Side-chain replacements in a minibinder for a GNAT family protein

The binder covers an exposed strand and a neighbouring helix on a GNAT family protein from Stenotrophomonas indicatrix, possibly one domain of the full protein. The structures and binding outcomes described here all come from computation, not measurement.

Target sequence: MASHSAPSLPPAFQAHLRELVLPDAVAWSNYLSLPGVIEHTSWGDVSAEALQRQIVDHARNTRCRRWAILDSDGQLLGTVGLNDIDIEHHRAELAYDLSPAHQGRGLAIGAARAVIAWAHTALGCVRVQATVLDSNL

The starting design, an 87-residue minibinder: MRRRRSSRRPVEEFRLGDFNVKAVLEYDEETEANGLMVPSSRTLPDGRRQFLLFYDRLNSDADEDDLEEEIKEVIEEVKEEIREKAR

In silico complex, binder last:
């Protein structure tokens, strides 16, 4: 199995990316379930069980990749990744979500830049696009 | 050849429908490539903000005139994508 290093954030963010794993589903569910967080989004069921299924699906699906965003203490700040990876046309869709407590730090755009750079070097993607709600870039 | 520092320079700002759009030319010294980052935003009727992000890696590395032409082409493509999202 070919393995790529996770996308790299600048040290100033005091955060890093790693592969999303099953235990992350609890913290992920906790912040997505906060009042108003998924309102007017495409999120459906955000229970820990549903998110575990998404993590498994992402690990098996070559058209997507998703990483956890963690602080130095291992606290989950958000997730970022690629959907609908199209190798033939060198494109992908970027998706992210951030815990409300960690919005407004420029973290979403920083994580997007890291994933875009990764997508270029690892997959040859040259175009990336995303739609998000209620986020600070 | 001297390695260039990473940089981010705004190249165009405009409104398109309800979206405020800012195109930023970025040079990443690690990958030695230019890219056009186009964050766009609007406020929905319910008061929530919607963000769209477009990124396109540019091919024109050596000639400033070719780079400017490529930027214009990408911006026109992004405008069309934004119009479709606004529908």
């Amino acid at each position: 199995m070919a393995s790529h290093s996770a996308p790299s954030l600048p040290p100033a963010f005091q955060a890093h990316l790693r592969e999303l794993v099953l235990p992350d589903a609890v913290a992920w569910s906790n912040y997505l379930s906060l009042p108003g967080v998924i309102e007017h989004t495409s999120w459906g069921d955000v229970s820990a069980e549903a998110l575990q299924r998404q993590i498994v699906d992402h690990a098996r699906n070559t058209r997507c990749r998703r990483w956890a965003i963690l602080d130095s203490d291992g606290q989950l700040l958000g997730t970022v990744g690629l959907n609908d990876i199209d190798i033939e046309h060198h494109r992908a869709e970027l998706a992210y979500d951030l815990s409300p407590a960690h919005q407004g730090r420029g973290l979403a755009i920083g994580a997007a830049r890291a994933v875009i750079a990764w997508a270029h070097t690892a997959l040859g993607c040259v175009r990336v696009q995303a739609t998000v709600l209620d986020s600070n870039l | 050849m001297r390695r260039r520092r990473s940089s981010r320079r705004p190249v165009e700002e405009f409104r398109l429908g309800d979206f405020n759009v800012k195109a930023v030319l970025e040079y990443d010294e690690e990958t030695e490539a230019n890219g056009l980052m186009v964050p766009s935003s609007r406020t929905l009727p319910d008061g929530r903000r919607q963000f769209l992000l477009f990124y396109d890696r540019l091919n024109s590395d050596a000639d400033e005139d070719d780079l400017e032409e490529e930027i214009k082409e990408v911006i026109e493509e992004v405008k069309e994508e934004i119009r479709e999202k606004a529908r």

The binder's fourth strand pairs with the target's, making backbone hydrogen bonds to Val126, Val128, Ala130, Val132 and Asp134. Binder side chains also reach Ile109, Arg113, Ile116 and His120 on the target helix. Each variant is compared with the parent sequence, the best design up to that point, and replacements are always in the binder.

The first variant combines M37F and F51R. Met37 rests on target Arg113 and Ile116, and Phe51 on Val132 and Leu137. Provided both are present, the binder's hold is predicted to tighten, and they are carried forward. Phe37 extends the helix contact to Ile109, while Arg51 keeps the backbone bond, hydrogen-bonds to target Tyr96 and forms a salt bridge with Asp134. Either the broader nonpolar cover or the new polar partners could explain the gain.

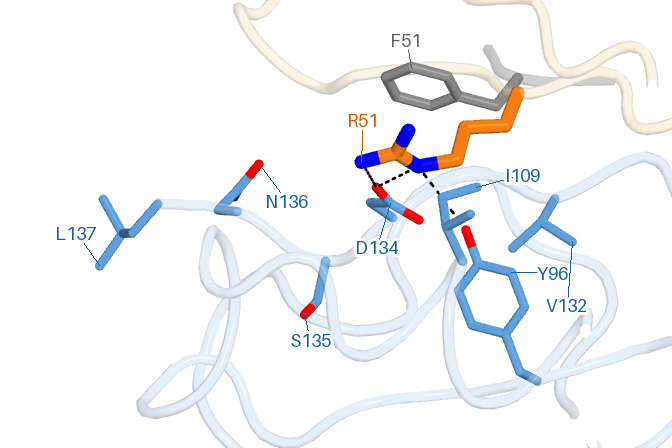
F51R near target Tyr96, Val132 and Asp134, with the old side chain gray, the new one orange and target residues blue. Only one of the repeated predictions is pictured each time, with dashes for its possible hydrogen bonds; the discussion ignores those that don't recur across predictions.

F37N and Y55E alter two residues that lie against target Ile116, with Phe37 also covering Ile109 and Arg113. In comparison to the parent sequence, this variant shows a large loss of predicted affinity. Asn37 makes no lasting contact, and Glu55 puts a charge beside Ile116. Polar groups probably suit this hydrophobic patch poorly.

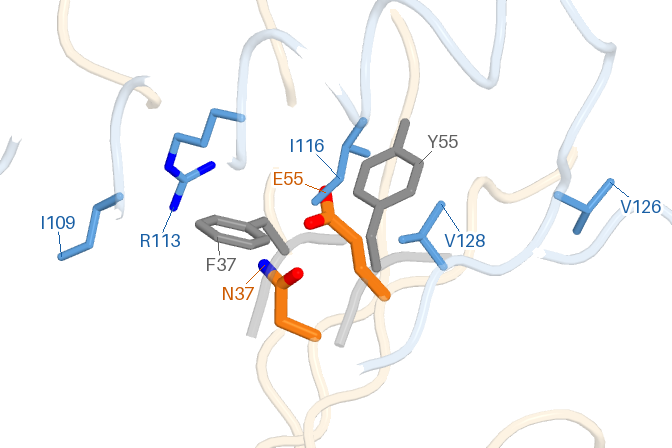
Y55E and F37N with target Ile109, Arg113, Ile116 and Val128.

R8I comes with R48S. Arg8 lies against target Arg113 despite their like charges, while Arg48 hydrogen-bonds to Asn136 and the backbone of target Val37 and Glu39. My reading of the prediction is that the pair weakens binding greatly. Both new side chains only graze the target. Losing the long arginine's hydrogen bonds plausibly outweighs any relief from repulsion.

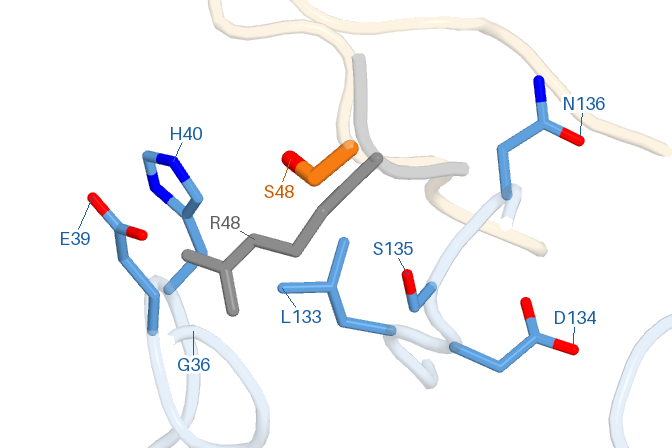
R48S with target Glu39, His40, Leu133 and Asn136.

R8Y and L52R replace the arginine beside target Arg113 and a leucine touching Thr131. Per the calculations, they appear to compromise binding, though less severely. Tyr8 still meets Arg113, and Arg52 adds a hydrogen bond to Thr131, so the contacts do not readily explain the loss.

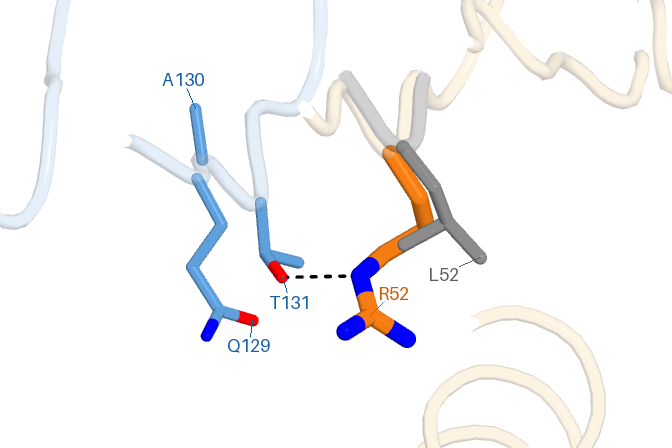
L52R with target Gln129, Ala130 and Thr131.

D56T and R57Q act at the end of the paired strand, where Asp56 forms a salt bridge with target Arg127 and Arg57 engages His120 and Val126. With both present, the hold is expected to loosen sharply. The new residues scarcely reach those partners, and the salt bridge and the backbone bond to Val126 disappear, suggesting that this end of the pairing frays.

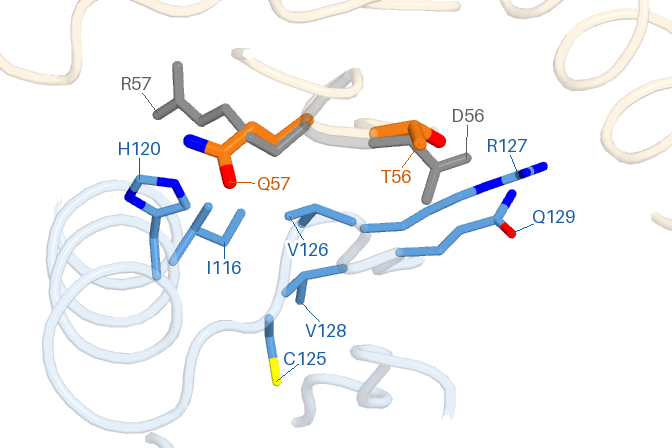
R57Q and D56T near target His120, Val126 and Arg127, with the old binder laid onto the new pose.

In the variant with L53I and Y55W, the outgoing leucine touches target Ile109 and Ala130, and the tyrosine touches Ile116. Against the parent sequence, it shows a gain in computed affinity, and both replacements are kept. Ile53 holds only its backbone bond in this model, but Trp55 spreads across Ile116, Val128, Gln129 and Ala130. The larger ring probably fills the space between helix and strand better, although its effect is not isolated.

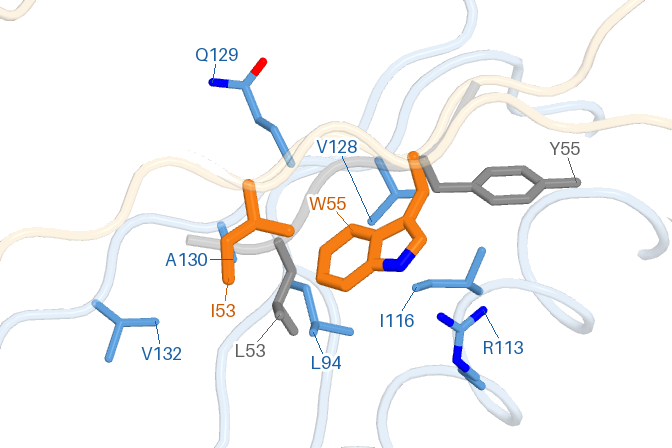
Y55W and L53I with target Ile116, Val128, Gln129 and Ala130.

I53V and R57A shorten residues that bond to the backbone of target Ala130 and Val126, with Arg57 also leaning on His120. I take from the modelling that they weaken binding. Both backbone bonds survive and Ala57 touches Val126, but its contact with His120 is gone. Reduced side-chain coverage is a likely cause.

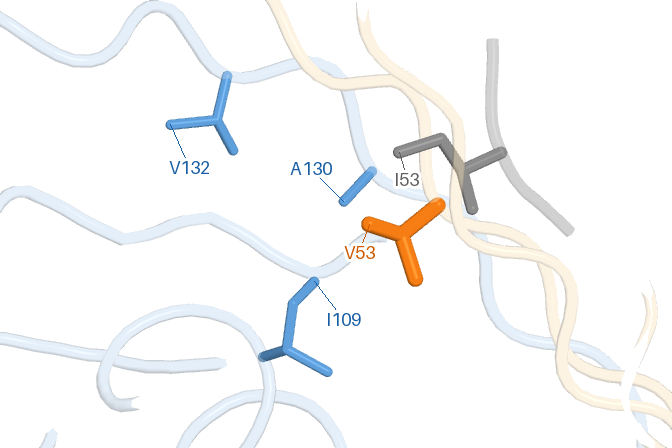
I53V with target Ile109, Ala130 and Val132.

W55Y and R57P replace the tryptophan spanning target Ile116 and the strand, and the arginine at His120. According to the prediction, binding suffers badly. Tyr55 gains a hydrogen bond to His120 but covers less of the strand. Pro57 sits against Cys125, Val126 and Arg127 without the backbone bond to Val126. Proline has no amide hydrogen to donate, which may disrupt the pairing.

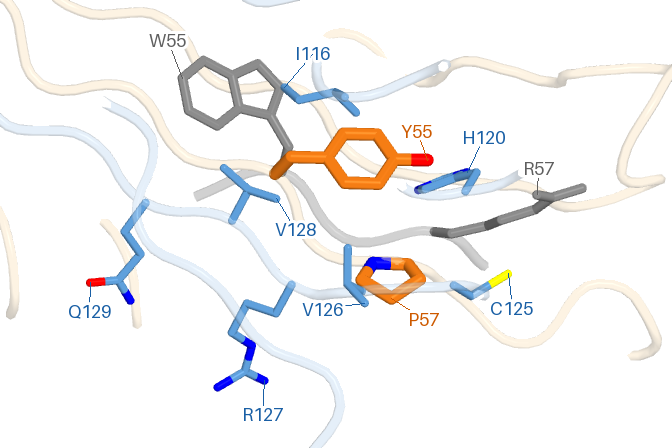
W55Y and R57P with target Ile116, His120, Val126 and Val128.

L25E changes a residue with no persistent target contact, and R57K changes the one at target His120 and Val126. Provided both are present, the modelled hold tightens, and this becomes the parent sequence. Lys57 keeps the backbone bond and lies against both His120 and Val126, while binder Thr31 meets target Ala117. Lysine may fit this spot more closely, though Glu25, still out of contact, could contribute indirectly.

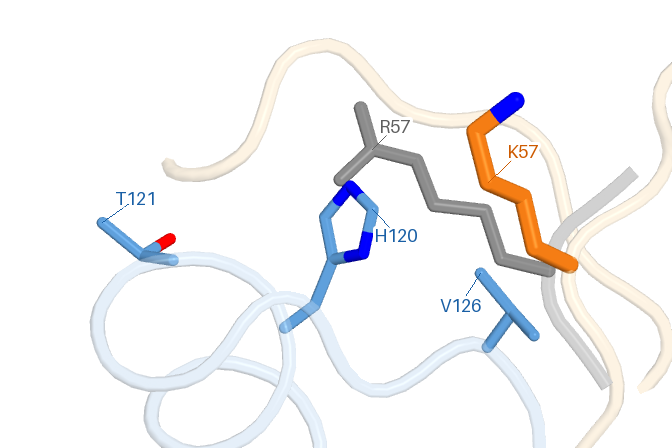
R57K with target His120, Thr121 and Val126.

R8D and D56W replace the arginine next to target Arg113 and the aspartate paired with Arg127. Relative to the parent sequence, the variant loses predicted affinity. Asp8 turns a repulsion into a salt bridge, whereas Trp56 touches Arg127 without balancing its charge. The bridge given up may be worth more than the one gained.

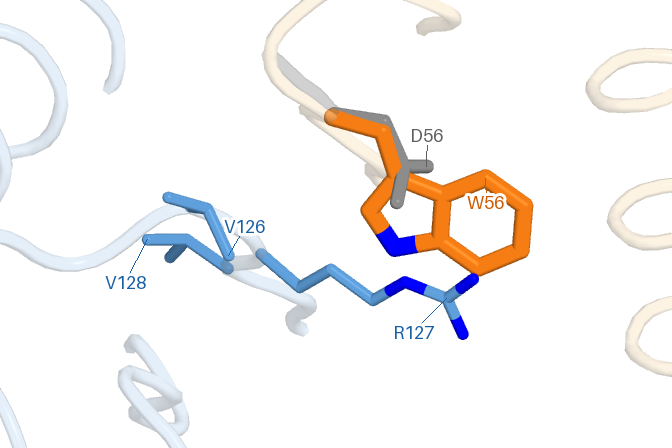
D56W with target Val126, Arg127 and Val128.

E26K and R51A involve Glu26, which forms a salt bridge with target Arg113, and Arg51, which engages Tyr96, Ile109 and Asp134. My expectation from the model is much weaker binding. Lys26 brings a like charge up to Arg113, and Ala51 retains only the backbone bond to Val132. Disrupting either charge pair could account for the decline.

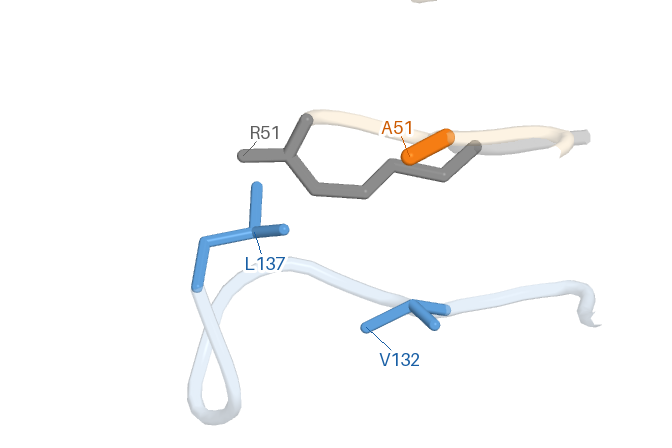
R51A near target Val132 and Leu137, with the old binder laid onto the new pose.

R48Y and K57S change opposite ends of the strand. Arg48 now hydrogen-bonds to target His40 and the Glu39 backbone, and Lys57 rests on His120 and Val126. As computed, the pair appears to compromise binding severely. The variant cannot be placed reliably on the target, so its contacts are unknown, though weakening both ends at once is a plausible cause.

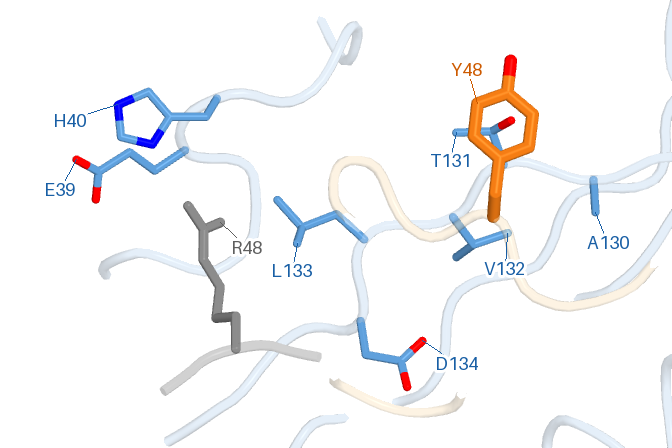
R48Y near target Glu39, His40 and Leu133, with the variant laid onto the earlier design's pose.

D28I and E81K alter acidic residues that only brush target Ala117 and Gln129. With these present, the hold is predicted to loosen greatly. Neither new residue stays in contact, the binder shifts, and the salt bridge from binder Glu26 to target Arg113 breaks. The local contacts do not explain so large a loss, but added positive charge near the target's arginines may matter.

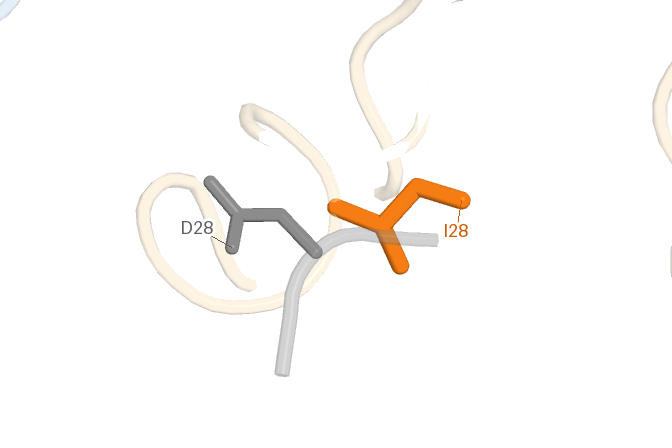
D28I, with the old binder laid onto the new pose and no target residue near enough to be drawn.

R48T and Q50L replace the arginine at target Glu39 and His40 and a glutamine that skims Thr131, Val132 and Leu133. Compared with the parent sequence, predicted affinity falls steeply. Thr48 only grazes Leu137, Leu50 has no lasting partner, and the binder moves. Every variant lacking Arg48 fares far worse in the predictions, suggesting that it anchors this end, though it is never replaced alone.

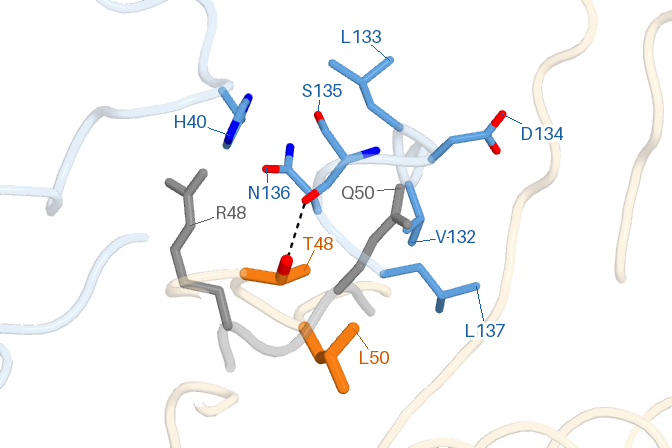
R48T and Q50L with target His40, Leu133, Asn136 and Leu137.

R49I is paired with K57R. Arg49 lies along target Asp134 and bonds to its backbone, while Lys57 touches His120 and Val126. I read the prediction as weaker binding. Both backbone bonds persist, but Ile49 meets Asn136 instead, and Arg57 no longer rests on Val126. Losing a positive charge near Asp134, or the lysine's fit, may be responsible.

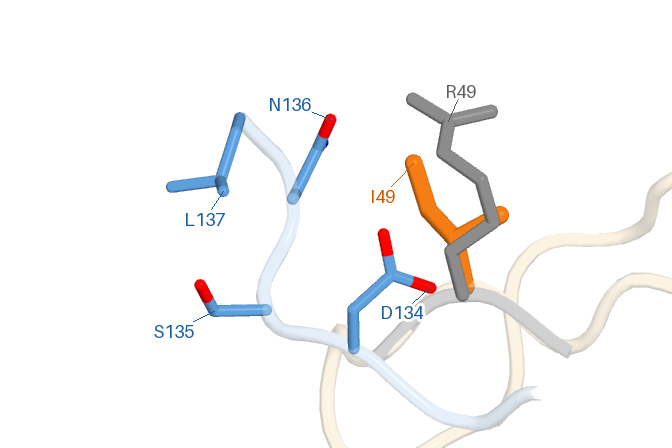
R49I near target Asp134 and Asn136, with the old binder laid onto the new pose.

E26L and A33N replace the glutamate paired with target Arg113 and an alanine at the fringe of His120. Per the modelling, they appear to impair binding. Neither new side chain keeps a target contact. The missing salt bridge is the likeliest reason, consistent with the E26K variant.

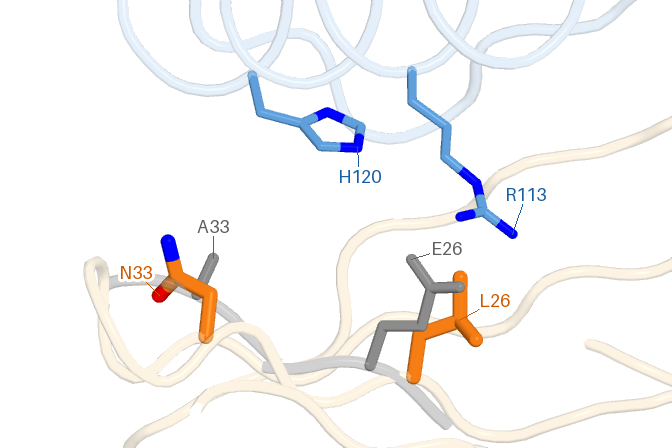
E26L and A33N with target Arg113 and His120.

D46S and L52F change a loop residue with no regular contact in the parent sequence and the leucine on target Thr131. With both present, the predicted hold stays about the same, and the parent sequence is retained. Ser46 remains clear of the target and Phe52 only skims Ala130 and Thr131, so the extra bulk seems to add little.

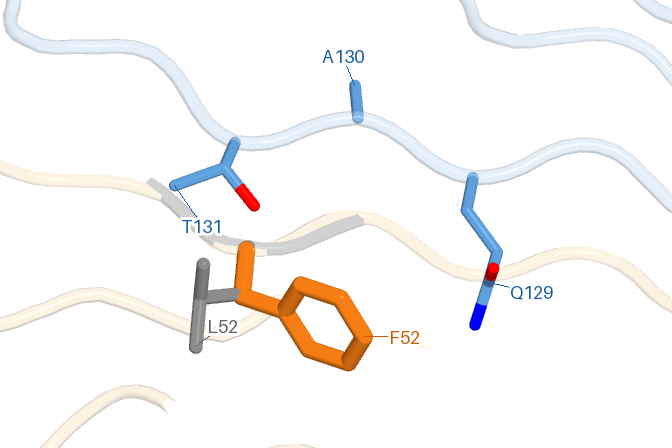
L52F with target Gln129, Ala130 and Thr131.

D28A and R49Y replace the aspartate close to target Ala117 and the arginine along Asp134. Next to the parent sequence, this variant shows a large drop in computed affinity. Tyr49 preserves the Asp134 contacts, Ala28 makes none, and the binder shifts. The contacts leave the loss unexplained, although both variants lacking Asp28 are displaced, hinting at a structural or electrostatic role.

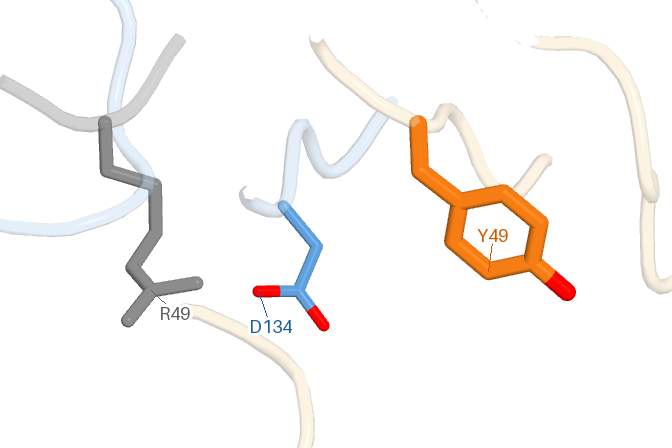
R49Y beside target Asp134, with the old binder laid onto the new pose.

I53E and W55D act at the centre of the strand. In the current parent sequence, Ile53 touches target Ile109 and Ala130, and Trp55 covers Ile116, His120 and Val126 through Val128. My inference from the prediction is that they weaken binding greatly. The backbone bonds remain, but of their side-chain contacts only Asp55 against Ile116 is left. As with Y55E, placing a carboxylate on nonpolar surface is probably costly.

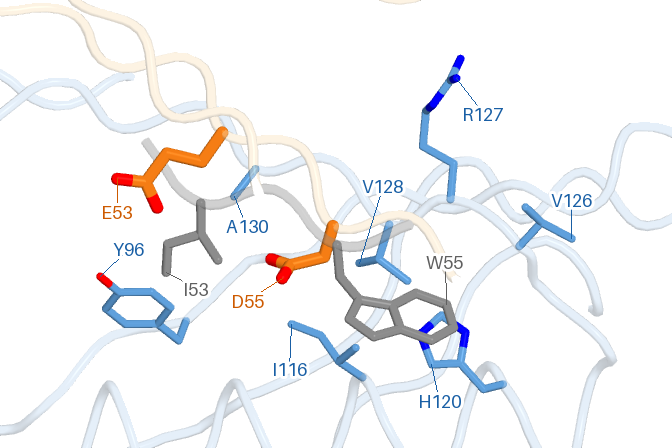
W55D and I53E with target Ile116, His120, Val128 and Ala130.

The best design overall carries L25E, M37F, F51R, L53I, Y55W and R57K. It is predicted to bind far better than the starting design, with a confidently modelled interface.

Final sequence: MRRRRSSRRPVEEFRLGDFNVKAVEEYDEETEANGLFVPSSRTLPDGRRQRLIFWDKLNSDADEDDLEEEIKEVIEEVKEEIREKAR

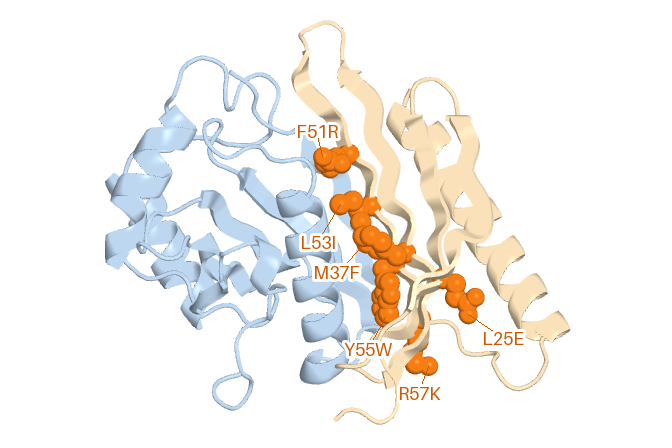
The whole final complex, with the target pale blue, the binder pale orange and side chains that differ from the start as orange spheres.

The predictions favor a binder strand paired continuously with the target from Val126 to Asp134, with nonpolar side chains covering the adjacent helix. Binder Phe37, Ile53 and Trp55 provide that cover over target Ile109, Ile116 and the strand beside them. Around this core, they favor long basic side chains on the binder: Arg48 for target Glu39 and His40, Arg49 and Arg51 near Asp134, and Lys57 against His120 and Val126. Acidic binder residues, Glu26, Asp56 and Glu77, complement target Arg113 and Arg127.

Because the replacements come in pairs, these individual preferences remain inferences. The predictions argue against polar or acidic groups on the hydrophobic patch, proline in the paired strand, short side chains at its ends, and the removal of acidic residues such as binder Asp28 and Glu81 merely because they make little contact.